Substitutions in a minibinder against a zinicin-like metallopeptidase

The target is a zinicin-like metallopeptidase from Actinomycetes, possibly a single domain of it: MWSRELANVDFLVEDVPPVPPRAETIPFSRLETEPGGRARIVVYRRPVEIRTKDTDETALLVHETVVEEVANLLGLEPESVDPES

The starting design is a 94-residue minibinder: SNEYEIALKKAKSPDEAIKILIKALEKAVKKMENPPKSKKELEKLKKKAEKKLLSIQDNMILILAKNQNDNSPEFEKLKSEFMKLSRKLMDLIQ

Predicted starting complex, target first:
Amino acid sequence: MWSRELANVDFLVEDVPPVPPRAETIPFSRLETEPGGRARIVVYRRPVEIRTKDTDETALLVHETVVEEVANLLGLEPESVDPES
Amino acid sequence: SNEYEIALKKAKSPDEAIKILIKALEKAVKKMENPPKSKKELEKLKKKAEKKLLSIQDNMILILAKNQNDNSPEFEKLKSEFMKLSRKLMDLIQ
């Protein structure tokens, strides 16, 4: 449903978040925005794998993580991005 | 508690640090394999084990973040052993 709004969004993977985090928790992803409306959603492989017990849980966590970042990017609730959630 | 965290501060290599985390996981798994019969005490034990598991996982992620370029066979073997035990503990807590 949001294909036009996401045309300028790249989805990328990195192994780990950079530097020890200042936050209390380890992030699963980050959102980068650039001039001209381009954006990158980067998912961190190792935190997602370590926090989950099998590949099915990993896939669900990745999906939920991406939906949350897209919702944040568009200023929406996660339900508006993925109604099935 | 703090026992594995104190040892972790003294670790002189990433391999040693992962071995310390593996030992902490083994101890937690052993406790969960001999659960109390009381449902109330079991739930208390599961919550305590879950908090410990999350702390151990966070430390592992930090070790991996500081050692992104380590591809040695020993490092990979230790990562694999960590994942096996971490997932076993997740199953026992469930």
């Amino acid at each position: 449903m949001w294909s036009r709004e996401l045309a300028n969004v790249d989805f990328l993977v990195e192994d780990v978040p950079p530097v020890p985090p200042r936050a209390e928790t380890i992030p699963f992803s980050r959102l980068e925005t650039e001039p001209g409306g381009r954006a990158r959603i980067v998912v961190y492989r190792r935190p997602v794998e370590i926090r989950t017990k099998d590949t099915d849980e990993t896939a669900l966590l990745v999906h939920e993580t991406v939906v949350e970042e897209v919702a944040n990017l568009l200023g929406l609730e996660p339900e508006s991005v993925d109604p099935e959630s | 508690s703090n026992e594995y965290e104190i040892a972790l501060k003294k670790a002189k290599s990433p391999d040693e640090a992962i071995k310390i985390l593996i030992k902490a996981l083994e101890k937690a798994v052993k406790k969960m394999e001999n659960p109390p019969k009381s449902k109330k005490e079991l739930e208390k034990l599961k919550k305590k084990a879950e908090k410990k598991l999350l702390s151990i996982q966070d430390n592992m992620i930090l070790i991996l973040a500081k050692n992104q370029n380590d591809n040695s066979p020993e490092f990979e073997k230790l990562k694999s052993e960590f994942m096996k035990l971490s997932r076993k503990l997740m199953d026992l807590i469930q």

Every structure described here, and every gain, loss or tie, is a computational estimate rather than a measurement.

In trial 1, L54E+M90E is predicted to make the binder far less potent than the starting design, which serves as the template (the best design so far). In the template, L54 on binder helix 3 rests against target R51, and M90 on helix 4 lies against target T52 and K53. With glutamate at both positions, the variant cannot be placed reliably on the target. Acids might seem natural partners for this basic patch, but they plausibly cannot replace the nonpolar packing. Neither is kept.

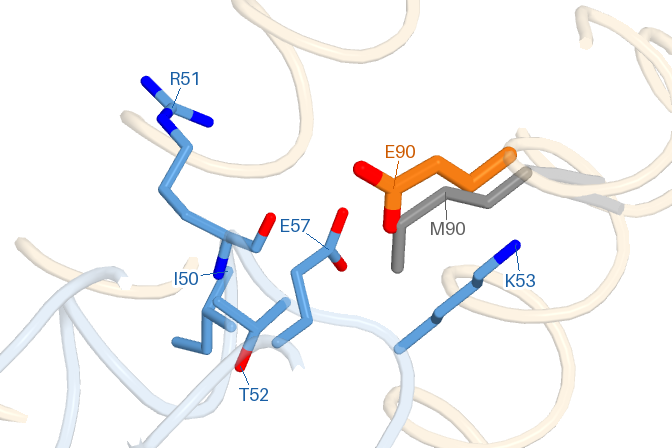
M90E near target I50, R51, T52 and K53, with the old side chain in gray, the new one in orange and target residues in blue. Throughout, dashed lines are the polar contacts of just the one model drawn; a bond that most other predictions lack is treated as absent in the text.

In trial 2, the F82M+Q94R variant is predicted to bind worse than the template. F82 on helix 4 only grazes target I50, and M82 finds no lasting partner. At the binder's C-terminus, Q94 hydrogen-bonds to target K53, whereas R94 forms a salt bridge with target E57. Elsewhere, binder L64 leaves target R46, R87 loses its bond to the target E49 backbone, and D91 loses its salt bridge with target K53. These losses may outweigh the new ion pair, and the template stays.

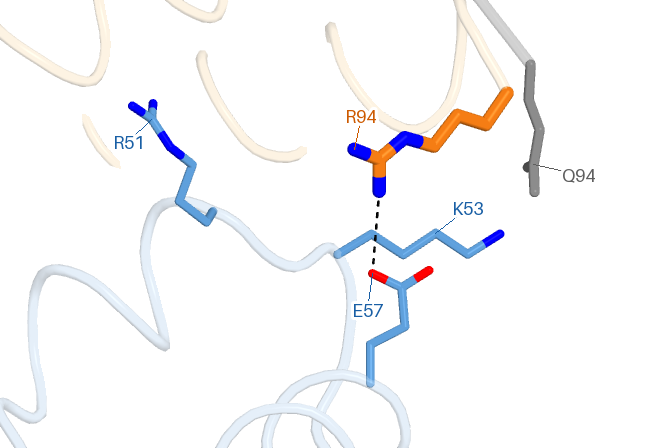
Q94R near target R51, K53 and E57.

Trial 3 tests L54K+S86N, which is predicted to outperform the template. S86 on helix 4 hardly reaches target I50, but the longer N86 hydrogen-bonds to its backbone. K54 trades packing against target R51 for a positive charge close to it, which would ordinarily be unfavorable. The new backbone bond is therefore the likelier source of the gain, although neither substitution is tested alone. Binder R87 also gives up its bonds to the backbone of target E49 and T52. L54K+S86N becomes the template.

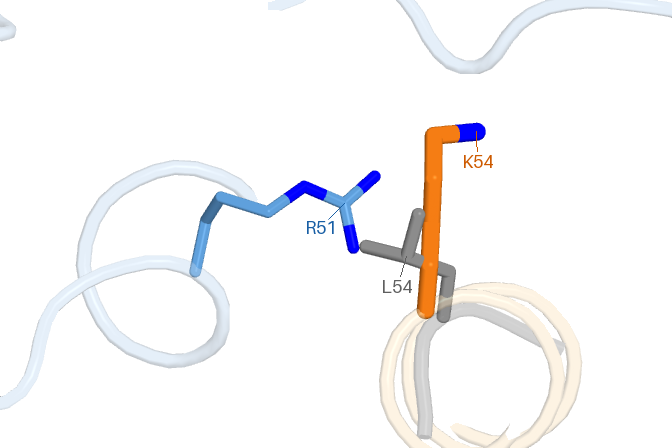
L54K beside target R51.

In trial 4, the complex bearing K66V+M90S is expected to be far looser than with the template. K66 on helix 3 leans on target V19, a contact the shorter valine does not hold. M90 spans target R51, T52 and K53, while serine only brushes K53. Both substitutions shorten a side chain, and the lost packing plausibly explains the decline. Both are dropped.

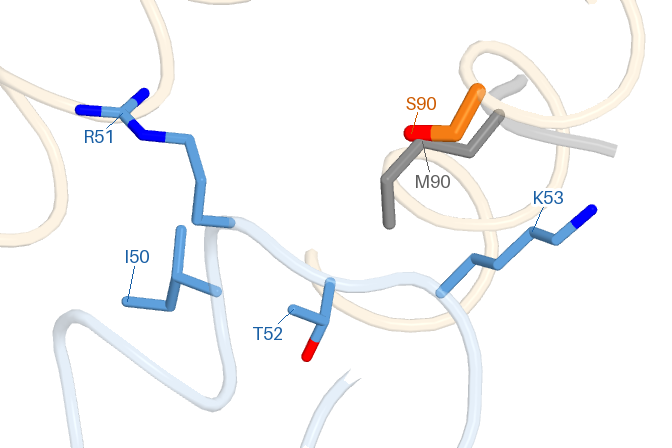
M90S near target I50, R51, T52 and K53.

Trial 5 introduces A65W+K66F, and the result is a large predicted decline in binding. In the template, these helix 3 neighbors touch target V16 and V19, respectively, in a proline-rich loop. Aromatic rings often stack well on prolines, but this variant has no dependable bound structure, so crowding is only a guess. The template is unchanged.

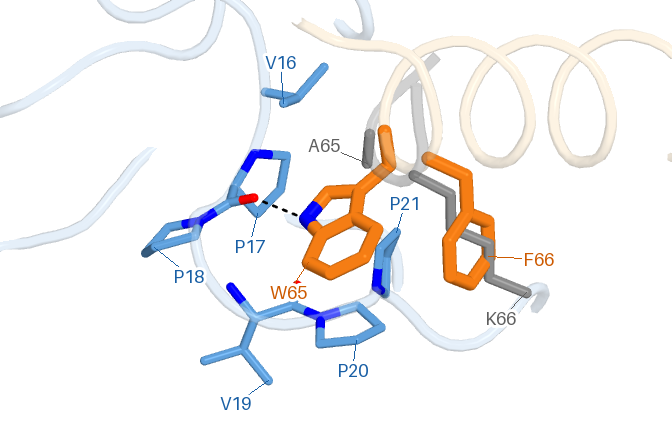
A65W+K66F beside the target loop from V16 to P21.

In trial 6, A65W+M83Y is computed to leave the binder far less potent than the template. W65 keeps target V16, adds V19 and P20, and hydrogen-bonds to the P17 backbone. Y83 on helix 4 sits against target I50, as M83 does. However, binder L62, K66 and M90 lose their packing against target I26, V19 and R51, respectively. The larger rings may gain local contact at the expense of the overall fit, and the pair is not kept.

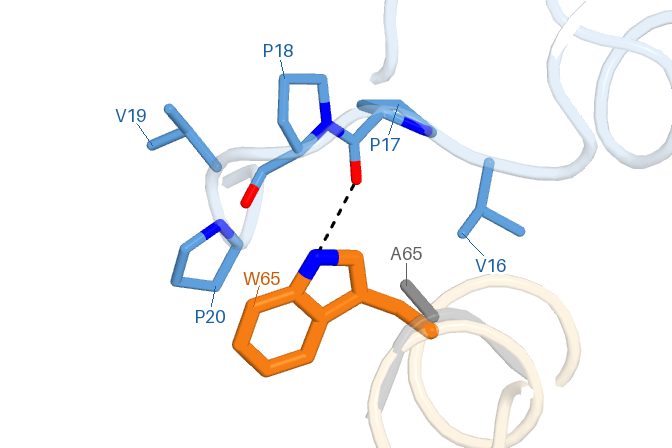
A65W with target V16, P17, V19 and P20.

In trial 7, the Q57E+M83R variant is expected to bind far worse. Q57 on helix 3 packs against target I50 and R51 and hydrogen-bonds to both, reaching I50 through its backbone. Glutamate keeps the packing and forms a salt bridge with R51, but loses the backbone bond. R83 exchanges packing on target I50 for bonds to the backbone of target E49 and T52. Binder K54 gains contact with target R51, but N86 releases target I50, and R87 and Q94 stop packing against target K53. The weakened hold around I50 may be what matters, and the template stays.

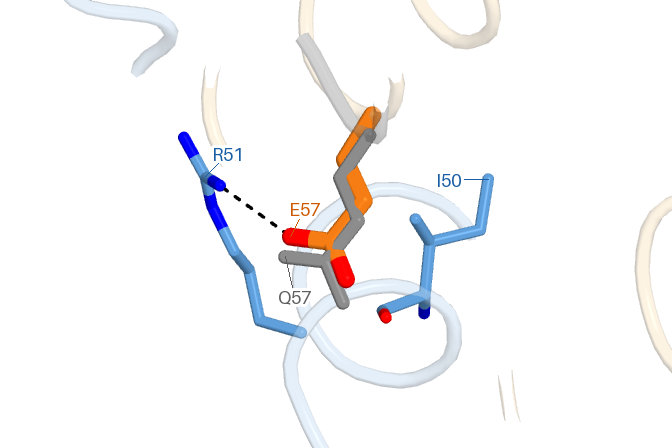
Q57E beside target I50 and R51.

Trial 8 tests Q57D+M60W, which is predicted to fall far short of the template. D57 forms a salt bridge with target R51 but no longer packs against it or bonds to the I50 backbone. W60 on helix 3 packs against target I50, which M60 only skims. Among other shifts, binder N86 trades its bond to the target I50 backbone for simple packing. Added packing apparently does not make up for these hydrogen bonds, and neither substitution is retained.

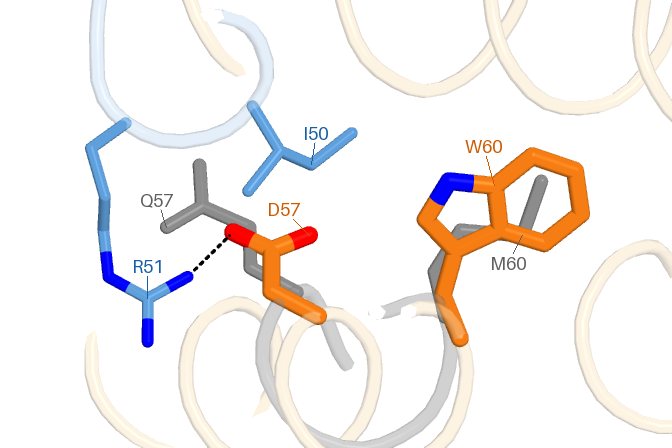
Q57D+M60W beside target I50 and R51.

In trial 9, the complex bearing Q57F+R87Q is modelled as much looser than with the template. Phenylalanine cannot make the hydrogen bonds that Q57 offers target I50 and R51, and glutamine shortens the helix 4 side chain that lies against target K53. No trustworthy bound arrangement emerges to show which loss matters more. The pair is dropped.

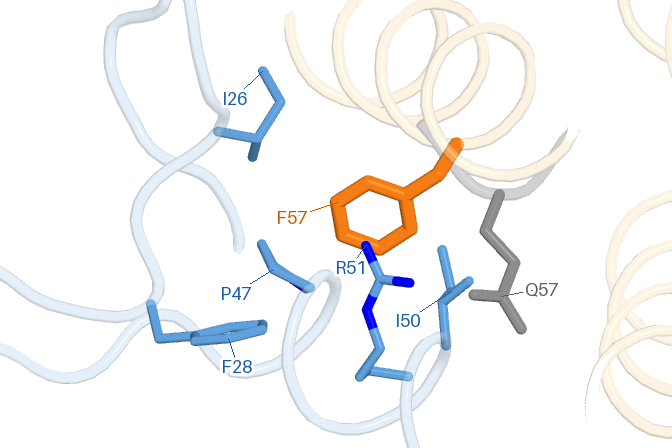
Q57F among target I26, F28, P47, I50 and R51.

Trial 10 introduces Q57E+Q94Y, and binding is predicted to decline sharply. Binder E57 again pairs with target R51 and loses the I50 backbone bond, while Y94 gives up the hold of Q94 on target K53. Binder R87 regains its bonds to the backbone of target E49 and T52, without rescuing the variant. Glutamine's amide can donate a hydrogen bond to a backbone carbonyl and a carboxylate cannot, which may explain why the variants with an acid at 57 fare poorly. The template stands.

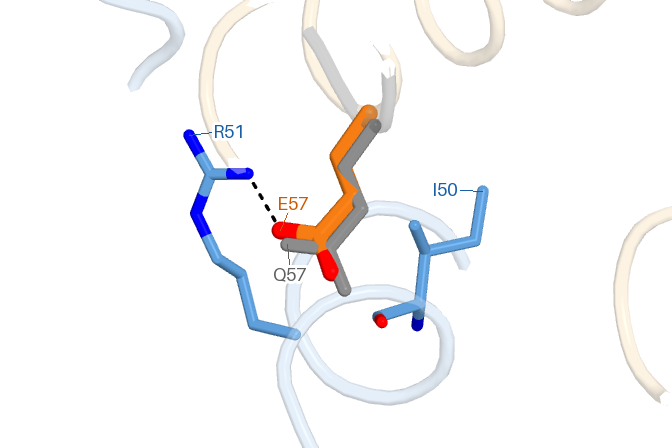
Q57E with target I50 and R51.

In trial 11, D58T+L64S is expected to render the binder far less potent. On helix 3, D58 touches target I26 and forms a salt bridge with R51, while L64 rests on target R46. Threonine removes the charge and serine removes most of the nonpolar surface. Either could explain why the variant has no reliable placement, and neither is carried forward.

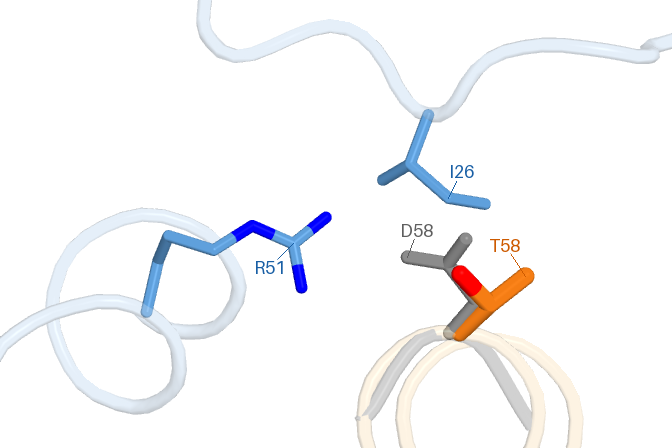
D58T near target I26 and R51, with the variant laid onto the template's pose.

In trial 12, the I61F+N86Q variant is computed to bind far worse, and its position on the target is uncertain. I61 on helix 3 nestles among target P17, I26, P47 and I50, where a rigid ring may not fit. Glutamine keeps the amide of N86 but adds a methylene, which could spoil the bond to the target I50 backbone. The template is retained.

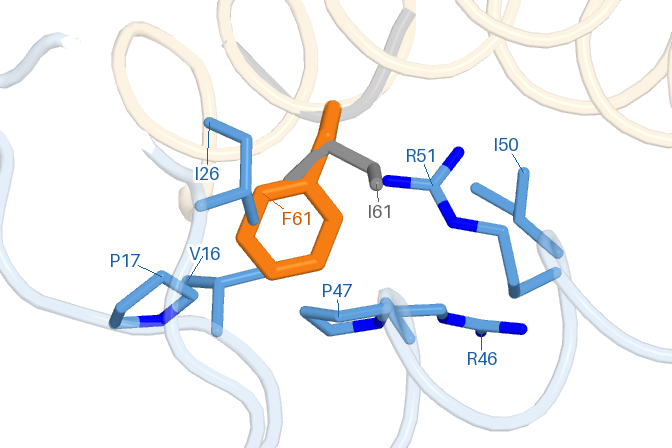
I61F among target P17, I26, P47 and I50, with the variant laid onto the template's pose.

Trial 13 tests A65M+R87A, which is predicted to roughly match the template. A65 touches only target V16, whereas the flexible methionine also reaches P17, V19, P20 and P21. Meanwhile A87 loses most of the contact R87 has with target K53, and binder K66 leaves target V19. Gains and losses may cancel, or both may be small. The variant is not adopted.

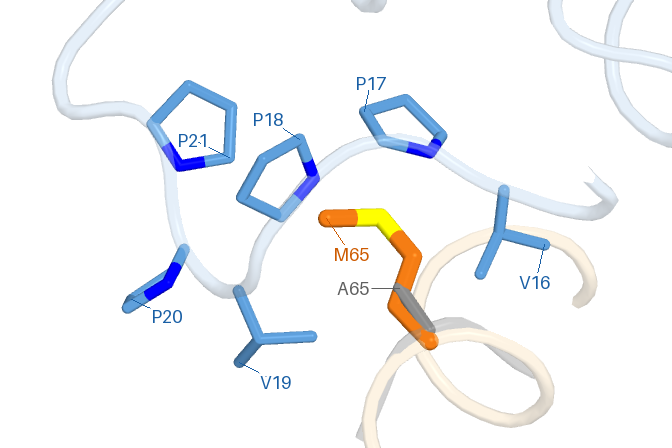
A65M along the target loop from V16 to P21.

In trial 14, the complex bearing A65L+Q68Y is expected to be far looser than with the template. Both A65 and Q68, in the binder loop after helix 3, touch target V16. The variant yields no credible bound structure, so contacts do not explain the result. Since methionine at 65 is accommodated in trial 13, size at that position is unlikely to be the whole reason. The template stays.

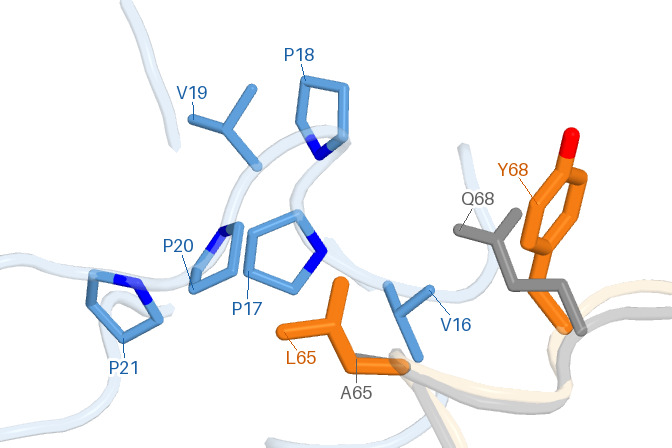
A65L+Q68Y beside the target loop from V16 to P21.

Trial 15 introduces D58N+F82G, and the result is a predicted decline in binding. N58 still touches target I26 and adds a bond to the target A23 backbone, but the salt bridge with target R51 becomes a hydrogen bond. G82 loses a marginal contact with target I50, against which binder M60 now packs, and R87 leaves target K53. The missing charge may be responsible, or glycine may destabilize helix 4. Both substitutions are dropped.

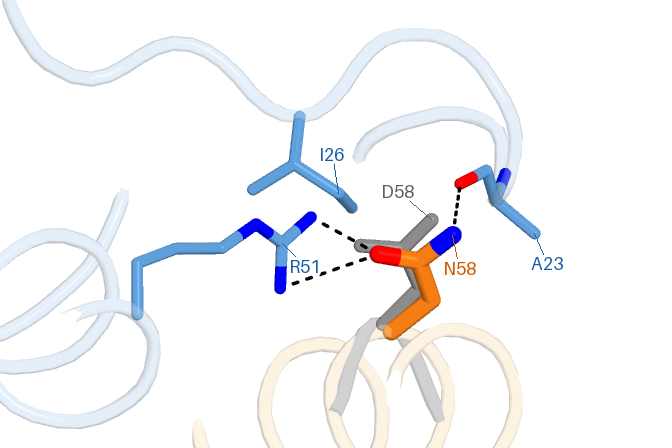
D58N near target A23, I26 and R51.

In trial 16, N59E+L62Y is predicted to make the binder more potent than the template. N59 on helix 3 has no steady partner, but E59 forms a salt bridge with target R22. L62 touches target I26, and Y62 keeps that contact, extends over target P20 and R22, and hydrogen-bonds to the P21 backbone. Binder A65 also gains target V19, although K66 now sits near the like charge of target R22. The pair appears to widen the interface while sparing existing contacts. It joins L54K+S86N in the template.

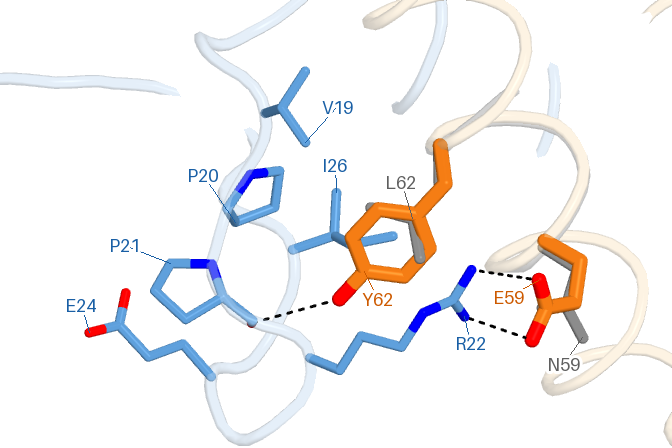
N59E+L62Y with target P20, P21, R22 and I26.

In trial 17, the Q57R+R87W variant is expected to bind far worse than the new template. R57 still packs against target I50 and R51 but hydrogen-bonds to neither. W87 stays against target K53 and bonds to the T52 backbone, while binder Q94 loses target K53 altogether. As with the other replacements of Q57, the loss of its particular hydrogen bonds is a plausible cause. Neither substitution is kept.

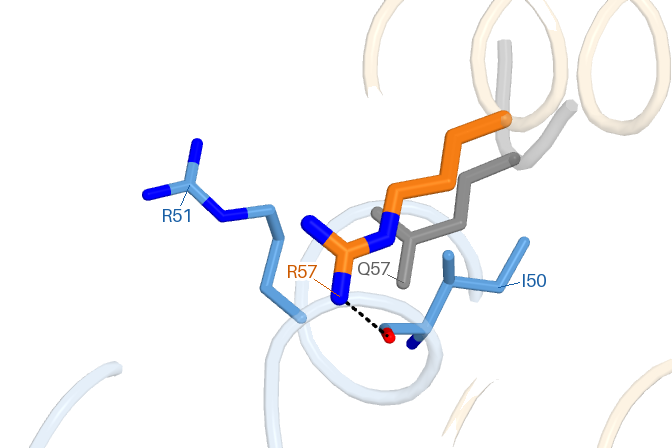
Q57R beside target I50 and R51.

Trial 18 tests F82K+M90H, which is predicted to underperform the template by a wide margin. F82 makes only glancing contact with target I50, whereas M90 covers target R51, T52 and K53. The variant cannot be positioned with confidence. Histidine may be a poor stand-in for a flexible nonpolar chain, and lysine at 82 may disturb the binder's own packing. The template is unchanged.

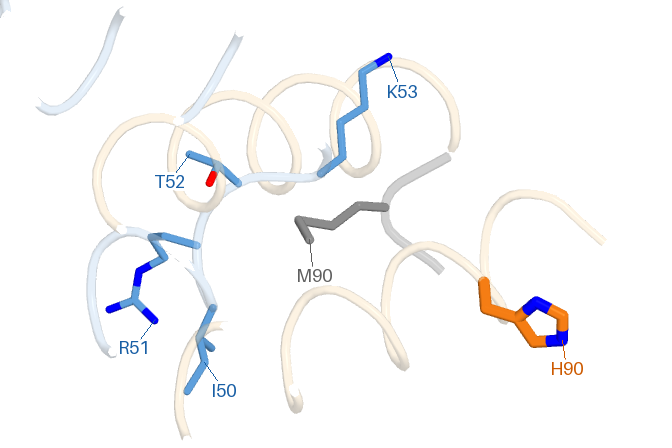
M90H near target I50, R51, T52 and K53, with the variant laid onto the template's pose.

In trial 19, the complex bearing Q57E+N86F is modelled as far looser than with the template. Q57 and N86 both hydrogen-bond to the backbone of target I50, and neither new side chain is a donor. That loss is a reasonable explanation, although there is no reliable bound structure to confirm it. The pair is dropped.

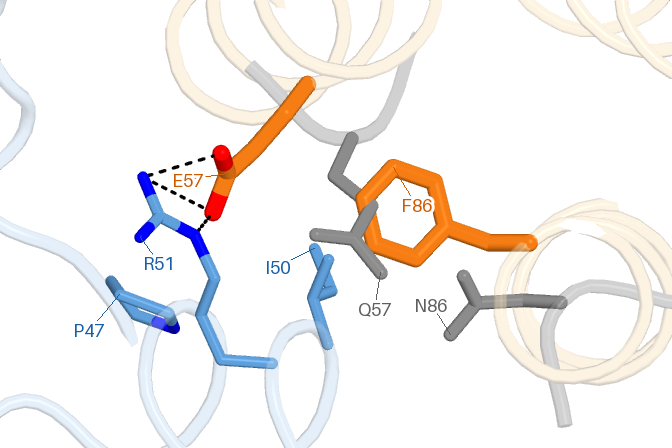
Q57E+N86F near target P47, I50 and R51.

The best design overall comes from trial 16 and carries L54K+N59E+L62Y+S86N. It is predicted to bind far better than the starting design, with moderate confidence in the modelled interface.

Its sequence is: SNEYEIALKKAKSPDEAIKILIKALEKAVKKMENPPKSKKELEKLKKKAEKKLKSIQDEMIYILAKNQNDNSPEFEKLKSEFMKLNRKLMDLIQ

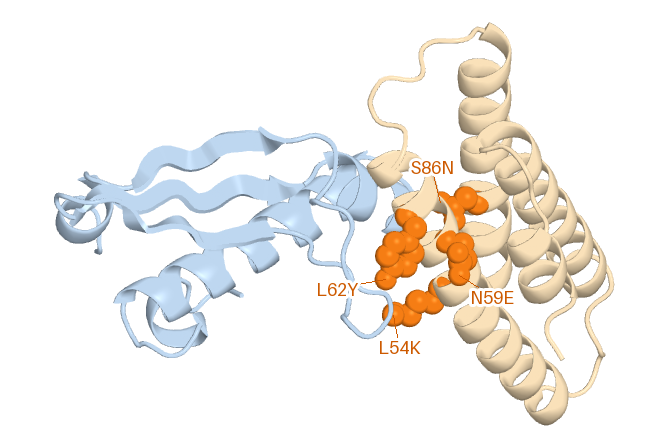
The whole final complex, with the target in pale blue, the binder in pale orange and the side chains that differ from the start as orange spheres.

The predictions favor a binder that holds target I50 and R51 with both hydrogen bonds and nonpolar packing. On the binder, that means glutamine at 57 and asparagine at 86 for the target I50 backbone, aspartate at 58 for target R51, and isoleucine at 61 among target I26, P47 and I50. Flexible nonpolar methionines suit 83, against target I50, and 90, across target R51 to K53. Toward the target's proline-rich loop, the predictions favor an acid at 59 facing R22 together with a tyrosine at 62 that both packs and hydrogen-bonds. Alanine suffices at 65, and lysine is tolerated at 54.

The predictions disfavor variants that replace Q57, put a polar residue at 90, remove the charge at 58, or place an aromatic ring at 61 or 65. They also warn against gaining a salt bridge or extra packing at the cost of established contacts. Because every trial changes two residues, these preferences for individual positions remain inferences.